Mutating a nanobody against a CheW-like protein

The target was a CheW-like domain-containing protein from Eubacteriales: MNSFENAVNATYLIVRCGKQRYGIPLKNVVHVIPVQKIRKAPELPAYVLGKTIHEGASVPVIDLRLRMNVEAAPFDDDTCIVILHVQGENAGLLVDSSEDIRELTKKDKGPEEVSGSGLILCNYLKEGVEIAVLDVKKAIEM

The starting nanobody, numbered sequentially along its chain, was: DVQLQESGGGLVQAGGSLRLSCAASGSLGRMLANGWWRQAPGKEREFVARILQFKKIKLADSVKGRFTISIDSAENTLALQMNRLKPEDTAVYYCFAIQQDEYWGQGTQVTVSS

Predicted complex (target, then binder):
Amino acid sequence: MNSFENAVNATYLIVRCGKQRYGIPLKNVVHVIPVQKIRKAPELPAYVLGKTIHEGASVPVIDLRLRMNVEAAPFDDDTCIVILHVQGENAGLLVDSSEDIRELTKKDKGPEEVSGSGLILCNYLKEGVEIAVLDVKKAIEM
Amino acid sequence: DVQLQESGGGLVQAGGSLRLSCAASGSLGRMLANGWWRQAPGKEREFVARILQFKKIKLADSVKGRFTISIDSAENTLALQMNRLKPEDTAVYYCFAIQQDEYWGQGTQVTVSS
């Protein structure tokens, strides 16, 4: 069995917000796009930047930096929107950078971290890098 | 379902150049990653190069400075330009693309003669 077959079952898109790296299950990732026009939507939480058009459909854009209450630096050339599909719905997750696609297995499991946010399913430590696996369903709740 | 087809393999003298191409039945711009792995006889597959969605390129240390990966959006092809080839680069080269599933080509043989 080669590494790519295993990667489909336990594979994550690695993104960064501030100094923290998050894992997004690859099965939920539809596309990664550069930042584009986002139109504000009324009465949405502060961590929802608004809505954007992806392939003809309007999708909400959640700023993961704001969702996780971490520093939100100005957008730069690395800033991107990860288009997710979760339980029949599409949403965008704005992050500071999309950095890698990695297989993470039980051997990589890091120490259990107490989280006040409830948005992290588990933590990995691989090659000295901490990766927090995001509960994508909760992260995109509005 | 995405189908990938490699071309451009063959026999080349050490120090020479070769350009591999990978044609896809689906849009490469929609993939999360596109790249190349290789497998020499009697060895495990090894990573060569990949490009994430819109800009981030990673190359194996053994090919840095010699290989270049690119996507031609107009032709919907992934390319691997291989310069200053060495006998150690002899392998079957596989194109891959990743979305929610992995897609692989059947491979193309590159043979570098000393």

Every structure, gain, loss and neutral result described here was computed rather than measured.

The first candidate combined L52W in CDR2 with Q100Y in CDR3 and was a poorer predicted binder than its parent, the starting nanobody. L52 had packed against target E99, D100 and I101, while Q100 had hydrogen-bonded to the backbone of target K27. The bulkier rings may have fitted badly, but no reliable complex emerged to show this.

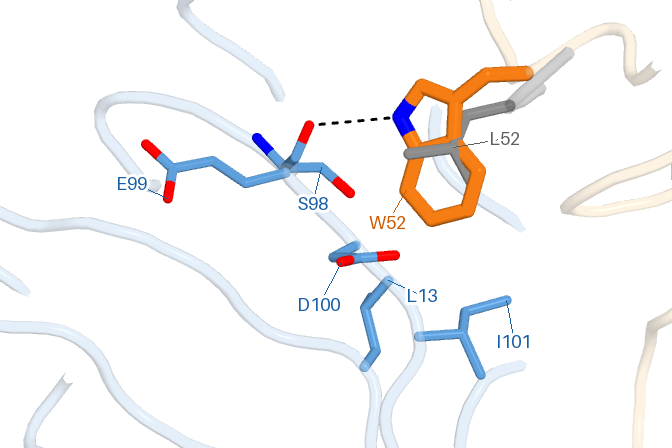
L52W beside target L13 and S98 to I101, with the old side chain gray, the new one orange and target residues blue. Here and below, any dashes link polar atoms that lie close in one sampled model; the description keeps to bonds found in a majority of the models.

R30K in CDR1, K56R in CDR2 and E102D in CDR3 together were predicted to impair binding. R30 had formed a hydrogen bond with target H31 and a salt bridge with target E55, K56 had hydrogen-bonded to target S97 and S98, and E102 had only grazed the target. Each mutation preserved charge, so side-chain geometry may have mattered, although the binding mode was uncertain.

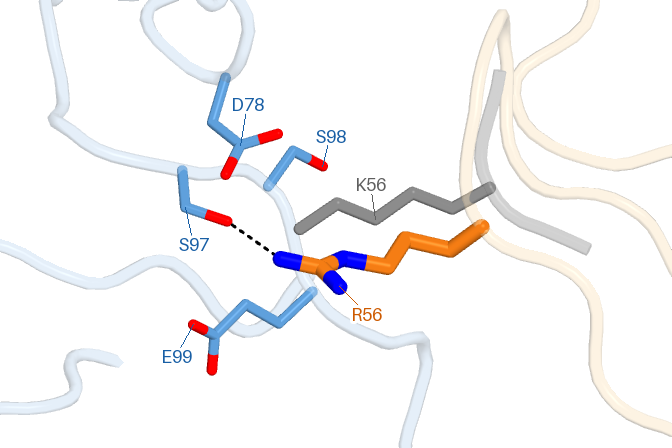
K56R near target D78, S97, S98 and E99.

L52Y with K56N gave a much poorer predicted binder. The pair enlarged the leucine lying along the target's E99 to I101 strand and shortened the lysine that had reached the neighboring serines. The model could not place this candidate with confidence.

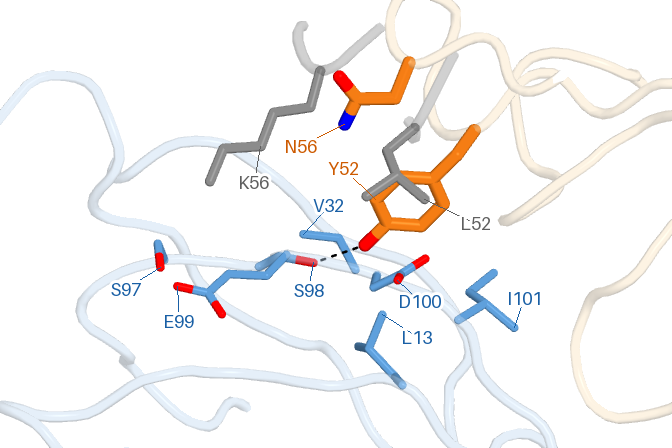
L52Y and K56N near target L13, V32 and S97 to I101.

Q53A and F54W, both in CDR2, were predicted to improve binding greatly. A53 gave up the glutamine's hydrogen bond to target H31 but still packed on target V32. Where F54 had touched target C80, the larger W54 also covered target V32, I33 and P34. L52 gained packing on target L13 and S98, while R30 lost its hydrogen bond to target H31. Better nonpolar packing may have outweighed the lost bonds. This candidate became the parent.

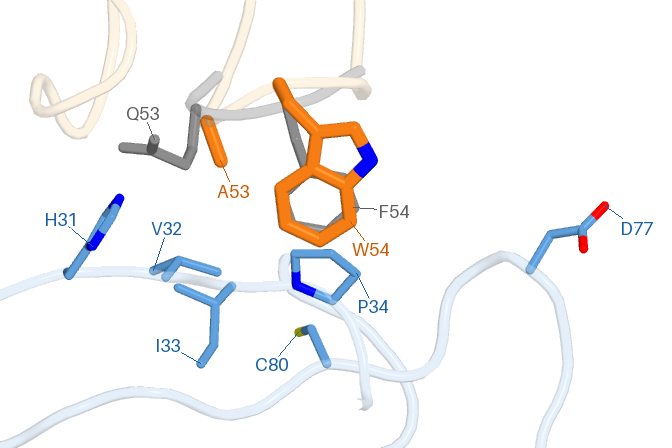
Q53A and F54W near target H31 to P34, D77 and C80.

Combining L32Y in CDR1 with R50Y and L52R in CDR2 sharply impaired predicted binding. L32 had rested on target L26, V29 and H31, and R50 had paired with target D100 and bonded to the backbone of target E99. The mutations altered both packing leucines and removed that charge partner, and no dependable pose remained.

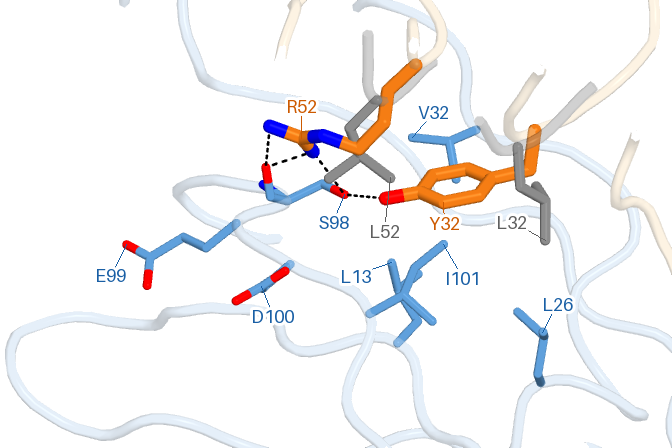
L32Y and L52R among target L13, L26, V32 and S98 to I101.

A33E and N34V in CDR1, together with W54G, made a better predicted binder. E33 packed on target I101, which alanine had only brushed, but brought its negative charge near target D100. Position 34 had no lasting target contact before or after, and G54 gave up all the tryptophan's packing. These contacts did not readily explain the gain, though they showed that the ring at 54 was dispensable in this combination. All three mutations passed into the new parent.

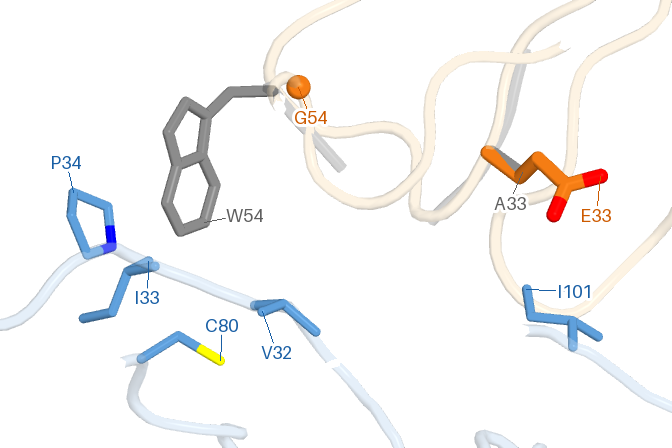
W54G and A33E near target V32, I33, P34, C80 and I101.

R30T with K55Q in CDR2 was predicted to weaken binding. T30 still packed on target H31 but lost arginine's salt bridge to target E55 and its hydrogen bond to the backbone of target V30. Q55 only skimmed target D77, whose backbone the lysine had bonded. Binder G29 also lost its backbone hydrogen bond to target H31. The shorter, neutral side chains apparently could not sustain these polar links.

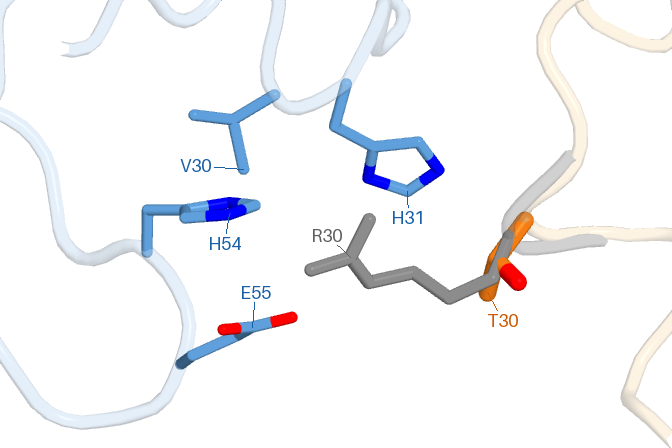
R30T beside target V30, H31, H54 and E55.

The CDR1 pair G29N and M31L improved predicted binding. N29 kept the backbone hydrogen bond to target H31, and neither methionine nor leucine at 31 made steady contact with the target. Between them, R30 gained packing on target E55, so the benefit may have come indirectly through loop shape. This candidate took over as parent.

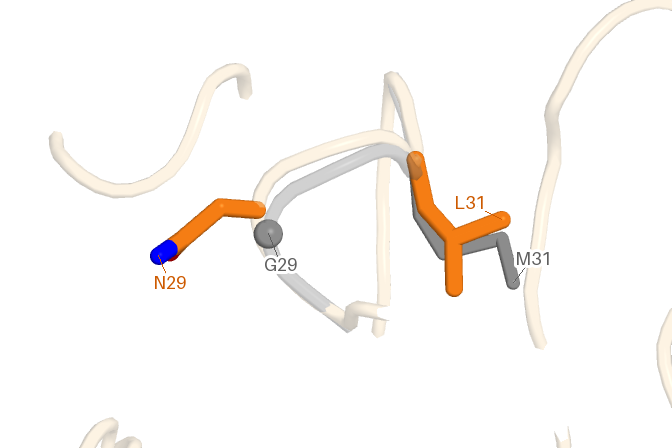
G29N and M31L, with no target residue close enough to be drawn.

A candidate carrying R30H and Q100T was a poorer predicted binder. H30 packed only on target H31, losing the links to target V30 and E55. Q100 had packed on target K27 and bonded to the backbones of target K27 and V29, whereas T100 merely brushed target L26. Binder L32 also came away from target H31. Both replacements seemed to lack the reach of the originals.

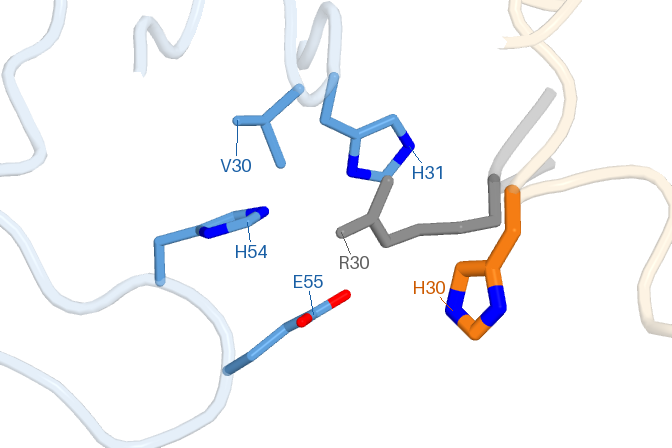
R30H beside target V30, H31, H54 and E55.

Predicted binding fell steeply with L32N and R50D. The polar N32 made only glancing contacts where leucine had packed on target L26, V29 and H31. D50 had no steady contact, and as an acid it could not replace arginine's salt bridge to target D100. R30 also lost its bond to target V30, and K56 lost the salt bridge it made to target D78 in the parent, suggesting wider loosening.

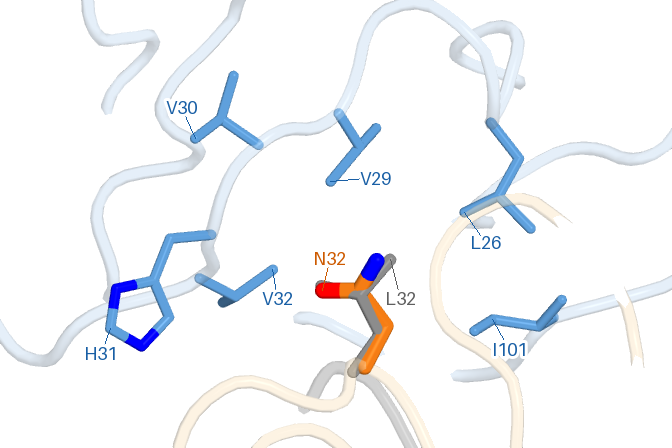
L32N near target L26, V29 to V32 and I101.

N29R, L32K and L52V together produced a far poorer predicted binder. They added positive charges to CDR1, including where L32 had met a largely nonpolar patch, and shortened the side chain lying on target S98 to I101. Lost packing was a plausible cause, but the pose was too uncertain to confirm it.

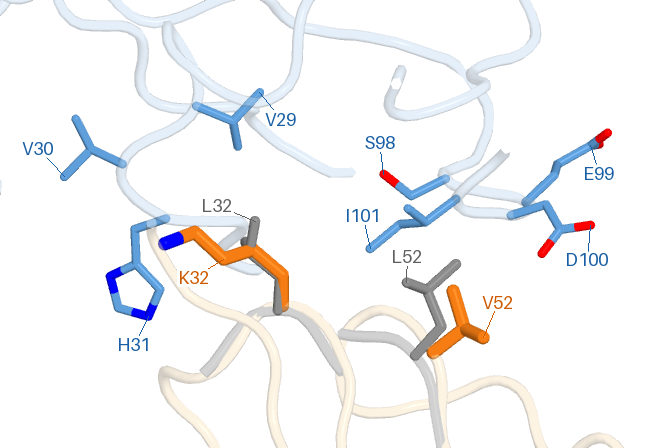
L32K and L52V, laid onto the parent's pose, near target V29 to H31 and S98 to I101.

R30N with L32R likewise impaired predicted binding severely. Asparagine could not form R30's salt bridge with target E55, and a charged arginine was probably ill suited to the leucine's place on target L26 and V29. Again, no trustworthy complex was obtained.

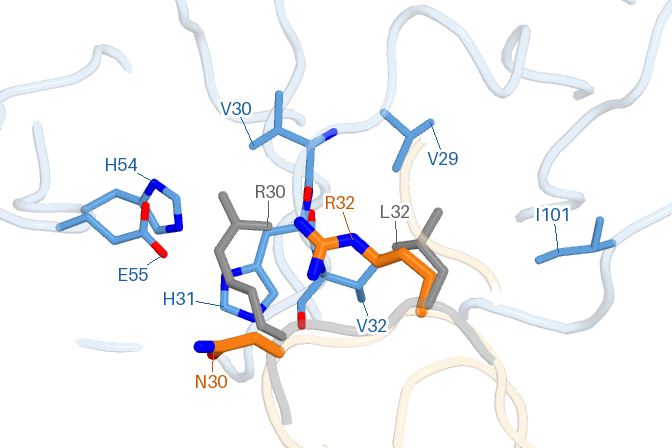
R30N and L32R, laid onto the parent's pose, near target V29 to V32, H54, E55 and I101.

The double mutation L52Y and K56Y yielded a much poorer predicted binder. It replaced the strand-packing leucine and removed the charge with which K56 had paired with target D78, alongside its hydrogen bond to target S97. The tyrosines' own contacts could not be reliably modelled.

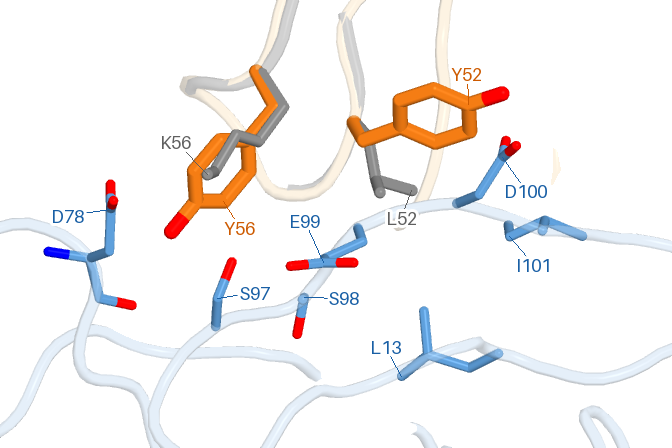
L52Y and K56Y, laid onto the parent's pose, near target L13, D78 and S97 to I101.

N29L with G54A left predicted binding essentially unchanged, and the parent was retained. L29 kept the hydrogen bond to target H31, as glycine and asparagine had, consistent with a bond made by the backbone. A54, like G54, had no lasting contact with the target.

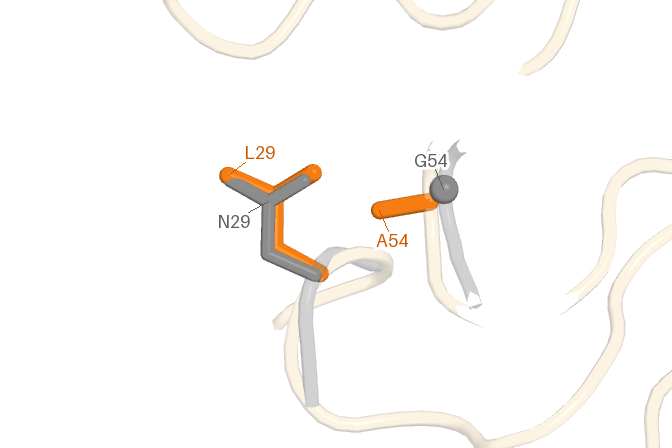
N29L and G54A, with no target residue near enough to be drawn.

Pairing R30H with Q99Y in CDR3 was predicted to impair binding greatly. H30 packed on target H31 and E55 and hydrogen-bonded to the latter, but the salt bridge and the bond to target V30 were gone. Q99 had also bonded to the backbone of target V30, whereas Y99 made only light contact there. Losing both links to this target loop probably contributed.

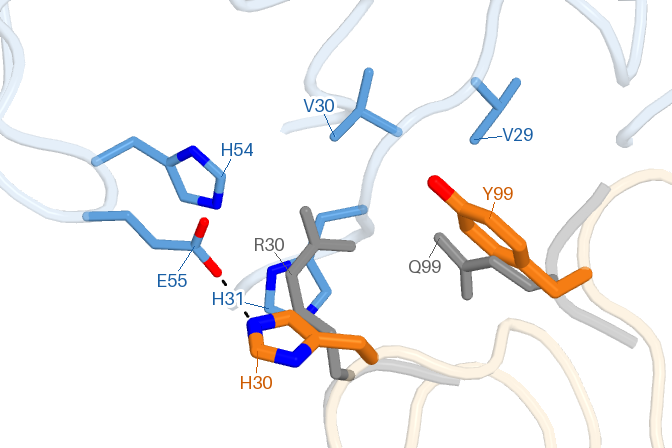
R30H and Q99Y near target V29 to H31, H54 and E55.

L52H and Q100F made a poorer predicted binder. H52 kept the leucine's packing and added hydrogen bonds to target S98 and the backbone of target D100, while binder L32 and E33 gained packing on target I101. F100, whose side chain cannot form such bonds, lost glutamine's links to target K27 and V29. That loss may have outweighed the gains, although neither mutation was tested alone.

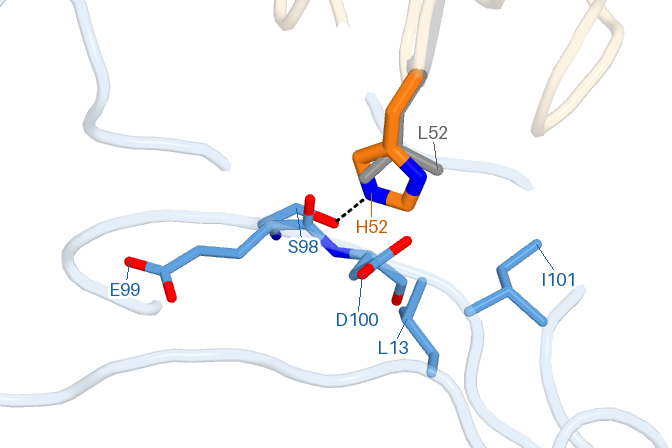
L52H beside target L13 and S98 to I101.

L52F with I98Y in CDR3 caused a large drop in predicted binding. F52 extended the leucine's packing to target L13, and Y98 touched target L26 as well as the isoleucine's partner, target I101. K56 and Q100 gained bonds to the target backbone, but R50 lost its bond to target E99, and L32 shifted from target H31 to I101. The larger rings may have displaced their neighbors, though the contacts did not explain so large a drop.

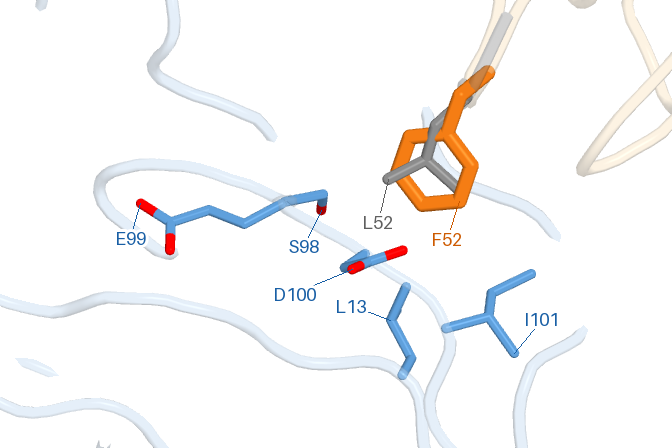
L52F beside target L13 and S98 to I101.

L32I, R50E and K55H together impaired predicted binding. I32 packed on target V29 and I101 but left target L26 and H31. E50 set a like charge beside target D100 in place of the salt bridge, and H55 lost the bond to target D77. Binder E33 moved away from target D100 and packed on I101, which apparently did not compensate.

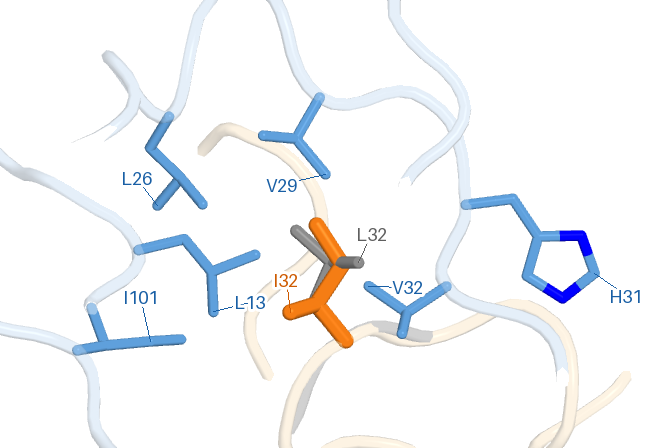
L32I among target L13, L26, V29, H31, V32 and I101.

The best design was therefore the parent established by G29N and M31L, which also carried A33E, N34V, Q53A and F54G. It had a confidently modelled interface and was a far better predicted binder than the starting nanobody.

Its sequence was: DVQLQESGGGLVQAGGSLRLSCAASGSLNRLLEVGWWRQAPGKEREFVARILAGKKIKLADSVKGRFTISIDSAENTLALQMNRLKPEDTAVYYCFAIQQDEYWGQGTQVTVSS

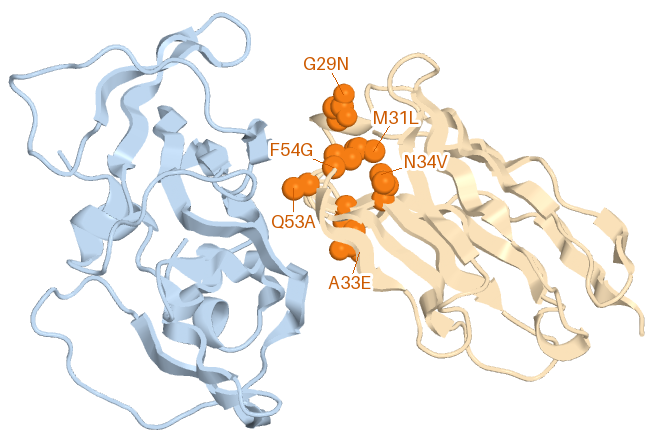
The final complex, with the target pale blue, the binder pale orange and side chains that differ from the start as orange spheres.

For this target, the predictions favored long, positively charged binder side chains facing its acids: R30 at target E55, R50 at target D100 and K56 at target D78, with K55 bonding to the backbone of target D77. They favored leucine at binder 32 against target L26, V29 and H31, leucine at 52 along target S98 to I101, and I98 against target I101. Binder Q99 and Q100 supplied amides for the target backbone at K27, V29 and V30, and a small A53 sufficed against target V32. Binder positions 29 and 54 tolerated varied side chains. Because mutations always came in groups, these individual preferences remained inferences. On that evidence, the predictions favored avoiding shortened or charge-reversed basic residues, rings or charges in place of the two leucines, and aromatics at 98 to 100, even where these added contacts.